The target is the bacterial small ribosomal subunit protein bS6.

Target sequence: MRRYETILIVRPNVGDDDIAAIVERLSAIITNDSGTVIRVDRWGLKKLAYLIKKENQGNYVYVDYAGQPAAVTELERILRIDDRVLKYMTVKQADDCDPVALLAEAAAKQSAATAEAVAPIDEDAEPTEEMETDSE

Starting antibody Fv, numbered sequentially along each chain: VH: EVKLEESGGGLVQPGGSMKLSCAASGFDIDNSYIDWVRQSPEKGLEWVAEIFTIPNLIAIHYAESVKGRFTVSRDDSKSSVYLQMNSLRAEDTGIYYCSGESSAYWGQGTLVTVSA VL: QVVLTQSPGIMSASPGEKVTITCSASSSVLILYWFQQKPGTSPKLWIYSNSNLASGVPARFRGSGSGTSYSLTISRMEAEDAATYYCQQSYHRPHTFGGGTKLEIK

Predicted complex (target, then binder):
Amino acid sequence: MRRYETILIVRPNVGDDDIAAIVERLSAIITNDSGTVIRVDRWGLKKLAYLIKKENQGNYVYVDYAGQPAAVTELERILRIDDRVLKYMTVKQADDCDPVALLAEAAAKQSAATAEAVAPIDEDAEPTEEMETDSE
Amino acid sequence: EVKLEESGGGLVQPGGSMKLSCAASGFDIDNSYIDWVRQSPEKGLEWVAEIFTIPNLIAIHYAESVKGRFTVSRDDSKSSVYLQMNSLRAEDTGIYYCSGESSAYWGQGTLVTVSA
Amino acid sequence: QVVLTQSPGIMSASPGEKVTITCSASSSVLILYWFQQKPGTSPKLWIYSNSNLASGVPARFRGSGSGTSYSLTISRMEAEDAATYYCQQSYHRPHTFGGGTKLEIK
């Protein structure tokens, strides 16, 4: 069981109900593989630094969860094929965690050990980016 | 041991400024989600601002009631997050907490009183 | 803005009594948190993601609900459970808290 954070960028014209449906589908993939969704936060509409699939804005959604790598693979597959999703990025934060322990007790006791292992910037579970530029 | 400790509160006049600090130990603020939350008898608990940090992404958001007056910042060398509060009003009076890791950790709070 | 309405605002319970506190949201939320706060202390995470007990929380506590309707239940009241309980959502921005339920021991 590992802790992950997935950030997804949804097309600006996608409504709140459809965004909720995407999030609920991701949540189901996580929970069906014995994971736990810890936080979902809709950051809202933001301007993009560059065009993605002809869009200059996107709706950002943050998801914090504990899960197995197989659940991450499946949720990223779903995001990759959904035309409403412009981009997604997953960051792995911790290995071999109990969801409960990550929130309070184990983080305190594990900090010394994990601090040695944590790199400042790394490619843990780097998002699989499908950078489909329109037609080139 | 994970600890969050707020400081910098005190008495200030309406229209004044104040800077709060949230010192973090036992976890990495370069990979964190920290919220500022305040508490008053009249309004109860009220979310104020948040800062999310990972490599290559920083996201900062504010409650509408403080947008344009409050600014969140961070200093990695001091493992600290700051809340710069400008144009303070009586309704900003309260105990200010920082909380981290999806509210799993809370500091002890620092009292801000805005009064003439 | 999502308003979280807690009920009751204040209540008393005898030791061993079952306690139920409710939190009603003005719009559907995906995930709800509960916090316990005793006088002179900061809030403590008590229940996360609707039904998961935070570390160190006694098994007599239970969280349940979905959509717009959530509850915190204590199967048998203990004196140490006297506190104020808050619900919170972070799915919709701004994040919002309930007004609190003050639970007292008889």
């Amino acid at each position: 069981m590992r802790r992950y954070e997935t950030i997804l960028i949804v097309r600006p014209n996608v409504g709140d109900d459809d965004i909720a449906a995407i999030v609920e589908r991701l949540s189901a993939i996580i929970t069906n593989d014995s994971g736990t969704v810890i936080r979902v936060d809709r950051w809202g509409l933001k301007k993009l630094a560059y065009l993605i699939k002809k869009e200059n804005q996107g709706n950002y959604v943050y998801v914090d969860y504990a899960g197995q790598p197989a659940a991450v693979t499946e949720l990223e597959r779903i995001l990759r094929i959904d035309d409403r999703v412009l981009k997604y990025m997953t960051v792995k934060q911790a290995d071999d965690c109990d969801p409960v322990a990550l929130l309070a007790e184990a983080a305190a006791k594990q900090s010394a050990a994990t601090a040695e292992a944590v790199a400042p910037i790394d490619e843990d579970a780097e998002p699989t980016e499908e950078m489909e530029t329109d037609s080139e | 041991e994970v600890k969050l400790e707020e400081s910098g509160g005190g008495l200030v006049q309406p229209g004044g400024s104040m800077k709060l600090s949230c010192a973090a130990s036992g976890f990495d603020i370069d990979n964190s989600y920290i919220d500022w939350v305040r508490q008053s008898p009249e309004k109860g608990l009220e979310w104020v601002a948040e800062i999310f940090t990972i490599p290559n992404l920083i996201a900062i958001h504010y409650a509408e009631s403080v947008k344009g007056r409050f600014t969140v910042s961070r200093d990695d060398s001091k493992s600290s997050v700051y809340l710069q509060m400008n144009s303070l009003r009586a309704e900003d009076t309260g105990i200010y907490y920082c909380s981290g890791e999806s509210s799993a950790y809370w500091g002890q709070g620092t009292l801000v009183t805005v009064s003439a | 803005q999502v308003v979280l309405t807690q009920s009751p605002g204040i209540m008393s319970a005898s030791p061993g009594e079952k306690v139920t506190i409710t939190c009603s949201a003005s719009s559907s939320v995906l995930i709800l948190y509960w916090f316990q706060q005793k006088p002179g202390t900061s809030p403590k995470l008590w229940i996360y993601s609707n039904s998961n007990l935070a570390s160190g929380v006694p098994a007599r506590f239970r969280g349940s609900g979905s959509g717009t309707s959530y509850s915190l239940t204590i199967s048998r009241m203990e004196a140490e459970d006297a506190a104020t309980y808050y619900c919170q959502q972070s799915y919709h921005r701004p994040h919002t808290f309930g007004g609190g339920t003050k639970l007292e021991i008889k």

All the structures and outcomes described here were computed from predictions of the binding interface, and none was measured.

## Mutant 1: VH 35 and 52

Changing VH aspartate 35 to serine and VH phenylalanine 52 to isoleucine left the modelled interaction about the same. The serine lost the salt bridge to target Arg39, while the isoleucine kept target Trp43 but let go of Ile7 and Tyr62. The pose shifted, bringing VH Ile54 against target Ile7 and VH Pro55 against target Val91, which may have compensated. The starting design was retained.

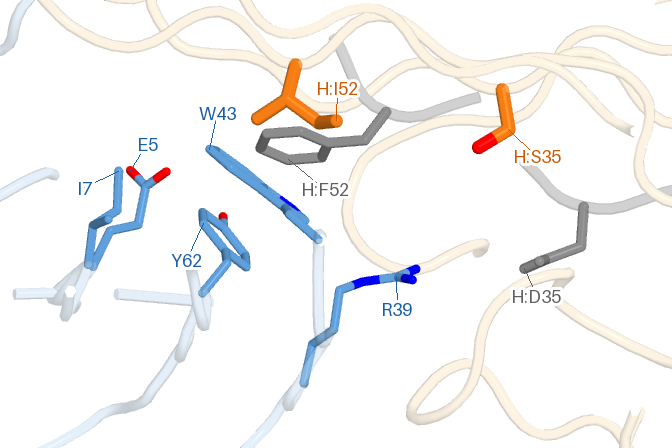
VH aspartate 35 to serine and phenylalanine 52 to isoleucine, with old side chains gray, new ones orange and target residues, including Arg39 and Trp43, blue. Dashes in these pictures mark polar contacts in a single prediction; the text follows the consensus of the predictions, so the two can differ.

## Mutant 2: VH 52 and 55

With VH phenylalanine 52 to methionine and VH proline 55 to arginine, both in CDR-H2, the modelled interaction weakened. The methionine still lay against target Trp43 and Tyr62, and the arginine reached target Met89. However, VH Tyr33 came away from target Trp43 and VH Ser102 lost its hydrogen bond to target Asp64, losses that probably outweighed the new packing.

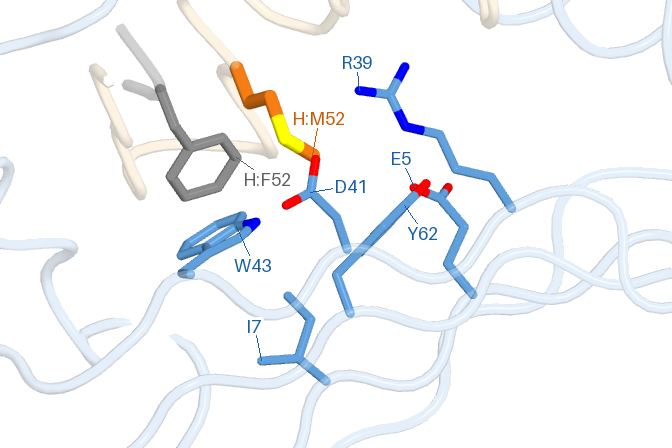
VH phenylalanine 52 to methionine, beside target Ile7, Asp41, Trp43 and Tyr62.

## Mutant 3: VL 31 and 54

VL isoleucine 31 to leucine and VL alanine 54 to valine strengthened the modelled interaction, and both were carried forward. Their own contacts did not explain the gain: the leucine met target Val37 and Arg39 as before, and the valine still only grazed target Val100. A shift in pose may have helped, since VL Ser49 gained a hydrogen bond to the target Ile38 backbone and VH Asn56 met target Ala117.

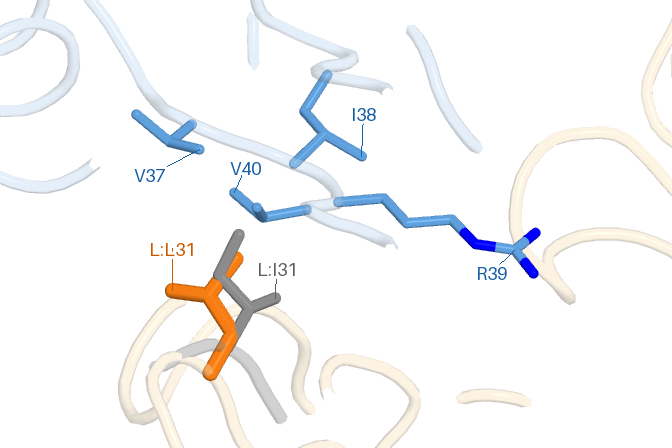
VL isoleucine 31 to leucine, alongside target Val37 through Val40.

## Mutant 4: VH 33 and 56

Substituting VH tyrosine 33 to alanine and VH asparagine 56 to aspartate gave a weaker modelled interaction than the best design so far. The CDR-H1 tyrosine had rested against target Arg39, Trp43 and Tyr62 and hydrogen-bonded to Asp41 and Trp43. Alanine, with neither ring nor hydroxyl, preserved almost none of this. That was the likely cause, although the aspartate also lost contact with target Ala117.

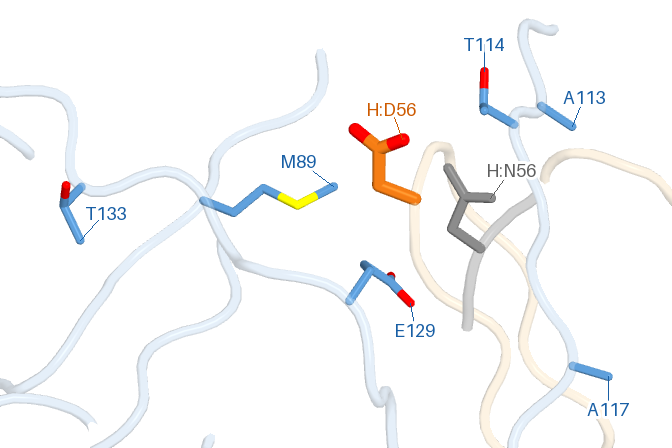
VH asparagine 56 to aspartate, with target Met89, Thr114 and Ala117.

## Mutant 5: VH 54 and VL 48

VH isoleucine 54 to serine, paired with VL tyrosine 48 to histidine, weakened the modelled interaction. The small, polar serine gave up packing against target Met89. The framework histidine kept target Leu103 but lost the tyrosine's hydrogen bonds to the backbone of target Pro99 and Val100, perhaps because it could not reach as far.

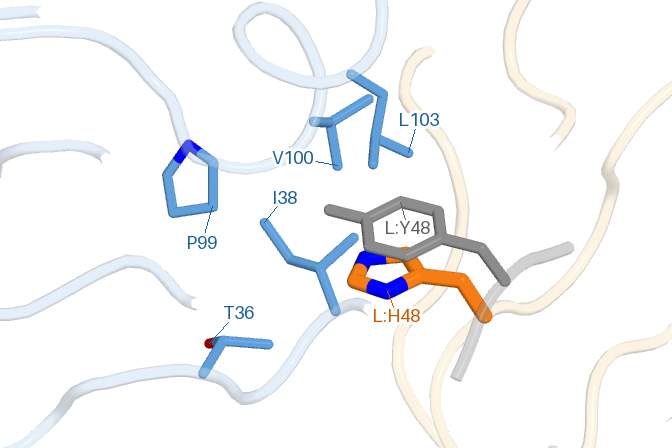
VL tyrosine 48 to histidine, near target Pro99, Val100 and Leu103.

## Mutant 6: VH 101 and VL 90

After VH glutamate 101 to valine and VL serine 90 to threonine, the modelled interaction grew stronger, making this the best design so far. The CDR-H3 glutamate had hardly engaged the target, whereas valine settled against target Leu103 and Ala104. A compact nonpolar side chain plausibly suited that patch better than a charge. The threonine made only glancing contacts, but its contribution could not be separated.

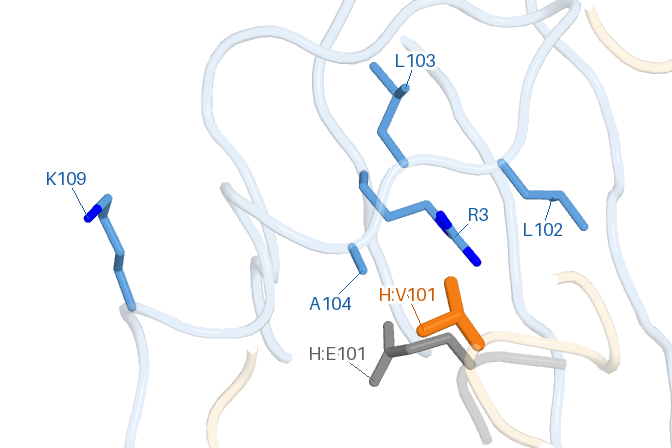
VH glutamate 101 to valine, with target Arg3, Leu103 and Ala104.

## Mutant 7: VH 31 and 104

VH asparagine 31 to lysine and VH alanine 104 to glycine made the modelled interaction weaker. Lysine did not reproduce the asparagine's hydrogen bonds to target Gln93 and the Gln110 backbone, and glycine lacked the methyl group that had met target Leu102. VH Tyr33 also lost both of its hydrogen bonds to the target, so the cost may have spread beyond the substituted sites.

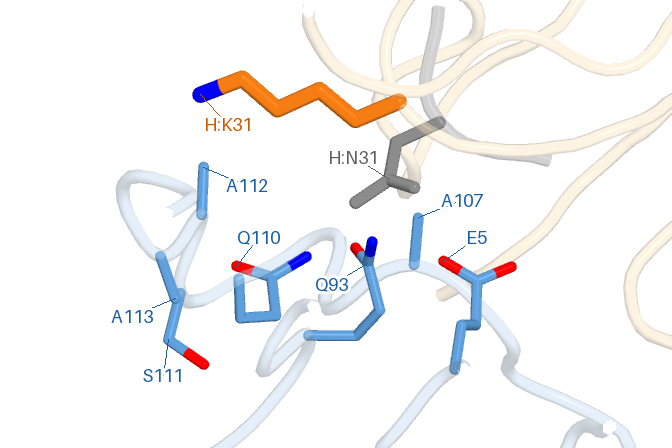
VH asparagine 31 to lysine, near target Gln93, Ala107 and Gln110.

## Mutant 8: VH 102 and VL 91

Combining VH serine 102 to isoleucine with VL tyrosine 91 to isoleucine greatly weakened the modelled interaction. VH Ile102 found packing against target Ile38 and Pro99 but had no hydroxyl for target Asp64. VL Ile91 kept the tyrosine's partners, target Val40 and Arg42. The new contacts apparently could not make up for the lost hydrogen bond, the lost aromatic ring, or both.

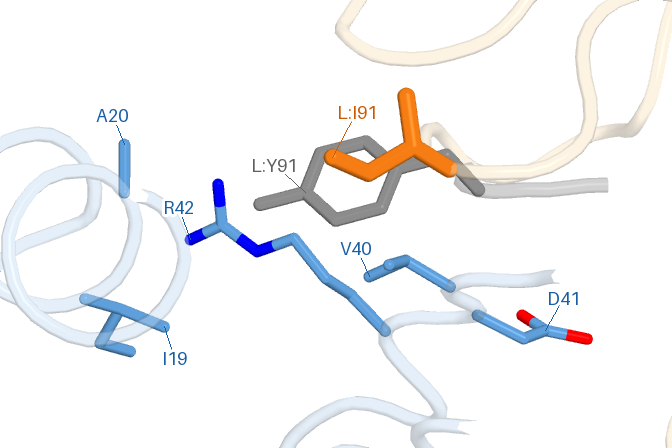
VL tyrosine 91 to isoleucine, beside target Val40, Asp41 and Arg42.

## Mutant 9: VL 48 and 93

With VL tyrosine 48 to aspartate and VL arginine 93 to glycine, the modelled interaction became far weaker. The tyrosine had held target Val100 through packing and a backbone hydrogen bond, and the arginine had formed a salt bridge with target Asp41. The mutant could not be placed reliably on the target, so there were no new contacts to interpret.

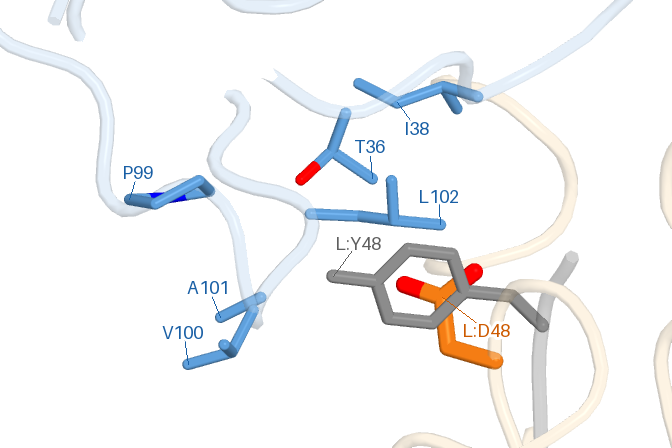
VL tyrosine 48 to aspartate, superimposed on the earlier design's pose near target Pro99 and Val100.

## Mutant 10: VH 57 and VL 93

VH leucine 57 to isoleucine and VL arginine 93 to phenylalanine produced a weaker modelled interaction. Both added packing, the isoleucine against target Ile7, Trp43, Met89 and Ile121, and the phenylalanine against target Trp43. Meanwhile, the salt bridge to target Asp41 disappeared and VL Leu30 left target Val23. These mixed changes did not clearly explain the result.

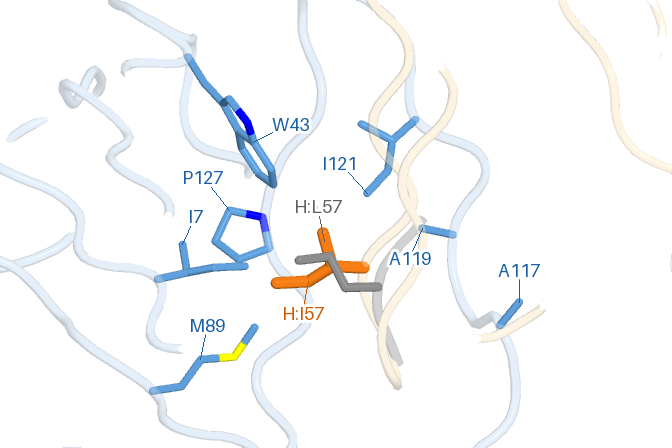
VH leucine 57 to isoleucine, among target Ile7, Trp43, Met89 and Ile121.

## Mutant 11: VH 58 and 101

Changing VH isoleucine 58 to leucine and VH valine 101 to leucine weakened the modelled interaction. VH position 58 had no lasting target contact in either form. VH Leu101 lost the valine's packing against target Leu103 and Ala104 and merely brushed target Arg3, suggesting that shape mattered here as well as hydrophobicity.

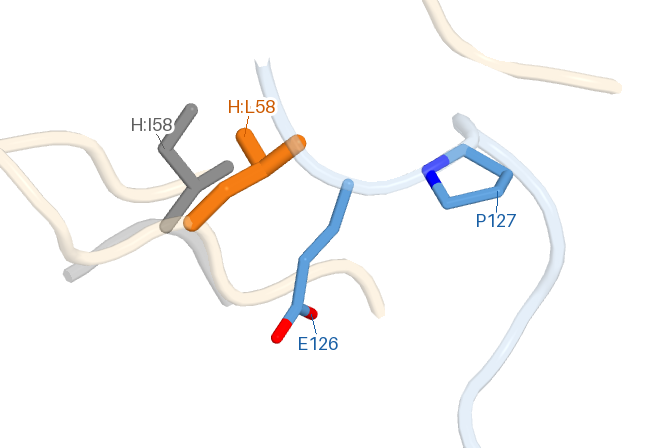
VH isoleucine 58 to leucine, with the old binder superimposed on the new pose near target Glu126 and Pro127.

## Mutant 12: VL 33 and 54

VL tyrosine 33 to glutamine, together with VL valine 54 to glycine, left the modelled interaction weaker. Glutamine failed to keep the tyrosine's hydrogen bond to the target Ile38 backbone, possibly because it is shorter and more flexible. Glycine gave up only a marginal contact with target Val100, though it may also have loosened CDR-L2.

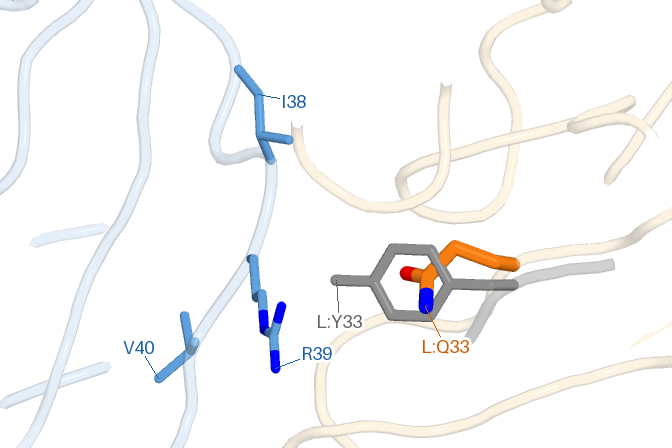
VL tyrosine 33 to glutamine, next to target Ile38, Arg39 and Val40.

## Mutant 13: VL 48 and 49

The neighbouring substitutions VL tyrosine 48 to phenylalanine and VL serine 49 to lysine sharply weakened the modelled interaction. Both removed hydroxyls, and the hydrogen bonds to the target backbone went with them, at Val100 for the tyrosine and at Val37 and Ile38 for the serine. Phenylalanine instead met target Leu103 and lysine bonded to target Ser27, seemingly a poor exchange.

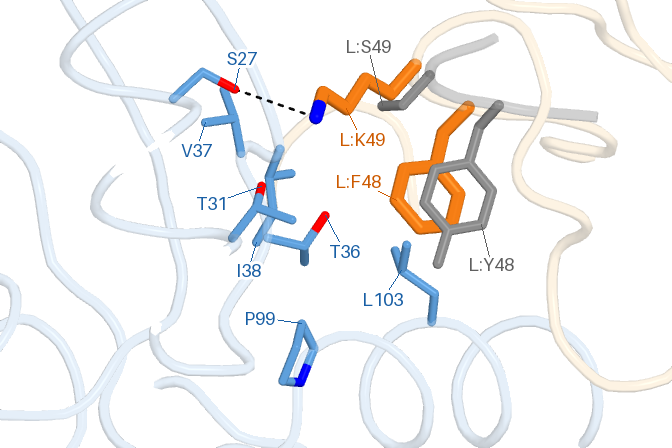
VL tyrosine 48 to phenylalanine and serine 49 to lysine, with target Ser27, Val37, Ile38 and Leu103.

## Mutant 14: VL 30 and 93

VL leucine 30 to phenylalanine and VL arginine 93 to methionine made the modelled interaction stronger, and both were kept. Where the CDR-L1 leucine had reached only target Val23, the ring spanned Val23, Glu24 and Ser27 on the target's helix and Val40 on its strand. Methionine lay against target Trp43, giving up the salt bridge to target Asp41 but removing a positive charge near target Arg39. Mutant 10 had made a similar trade without benefit, which hinted at VL Phe30 as the source of the gain, though neither substitution was tested alone.

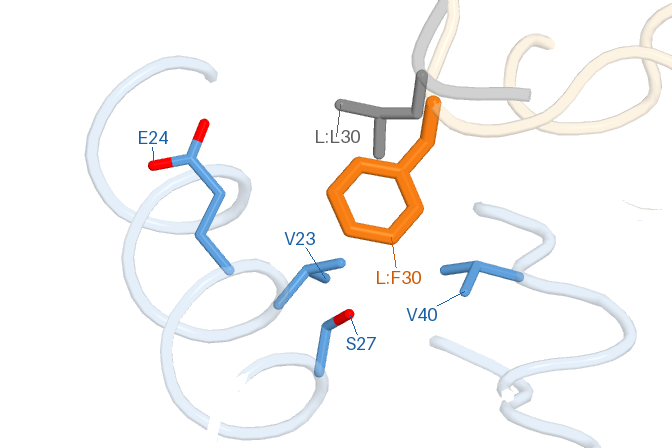
VL leucine 30 to phenylalanine, with target Val23, Glu24, Ser27 and Val40.

## What the predictions favor

Mutant 14 was the best design overall, with a modelled interaction far stronger than at the start. It carried VH Val101 and VL Phe30, Leu31, Val54, Thr90 and Met93.

Final sequence: VH: EVKLEESGGGLVQPGGSMKLSCAASGFDIDNSYIDWVRQSPEKGLEWVAEIFTIPNLIAIHYAESVKGRFTVSRDDSKSSVYLQMNSLRAEDTGIYYCSGVSSAYWGQGTLVTVSA VL: QVVLTQSPGIMSASPGEKVTITCSASSSVFLLYWFQQKPGTSPKLWIYSNSNLVSGVPARFRGSGSGTSYSLTISRMEAEDAATYYCQQTYHMPHTFGGGTKLEIK

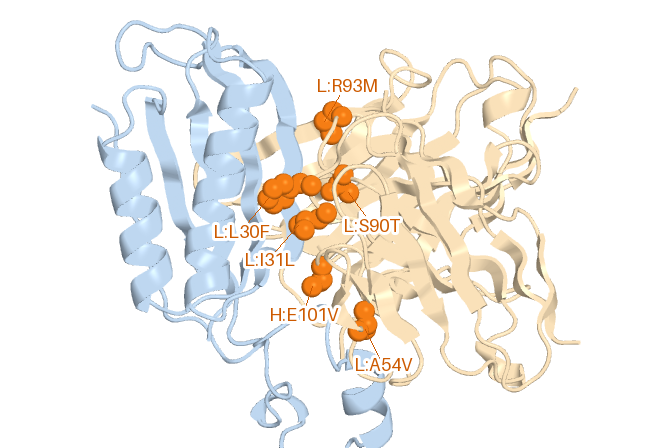
The final complex, with the target pale blue, the binder pale orange and side chains that differ from the start as orange spheres.

The predictions favor a binder built around the target strand from Val37 to Trp43. On VH, that means Tyr33 for both packing and hydrogen bonds, Phe52 against target Ile7, Trp43 and Tyr62, and a small hydroxyl at position 102 for target Arg3 and Asp64. VH Asp35 and Glu50 supplied negative charge for target Arg39, although the aspartate was dispensable in one pairing that also replaced VH Phe52.

On VL, they favor Tyr33 and Ser49 for hydrogen bonds to the strand's backbone, Tyr91 against target Val40 and Arg42, and an aromatic ring at position 30 paired with methionine at 93. VL Tyr48 and VH Val101 also appear worth keeping, since every mutant that replaced them fared worse, though neither held a steady contact in the final model.

Because substitutions came in pairs, these preferences remain inferences. The main things to avoid appear to be stripping away the interface tyrosines and trading established hydrogen bonds for extra hydrophobic bulk.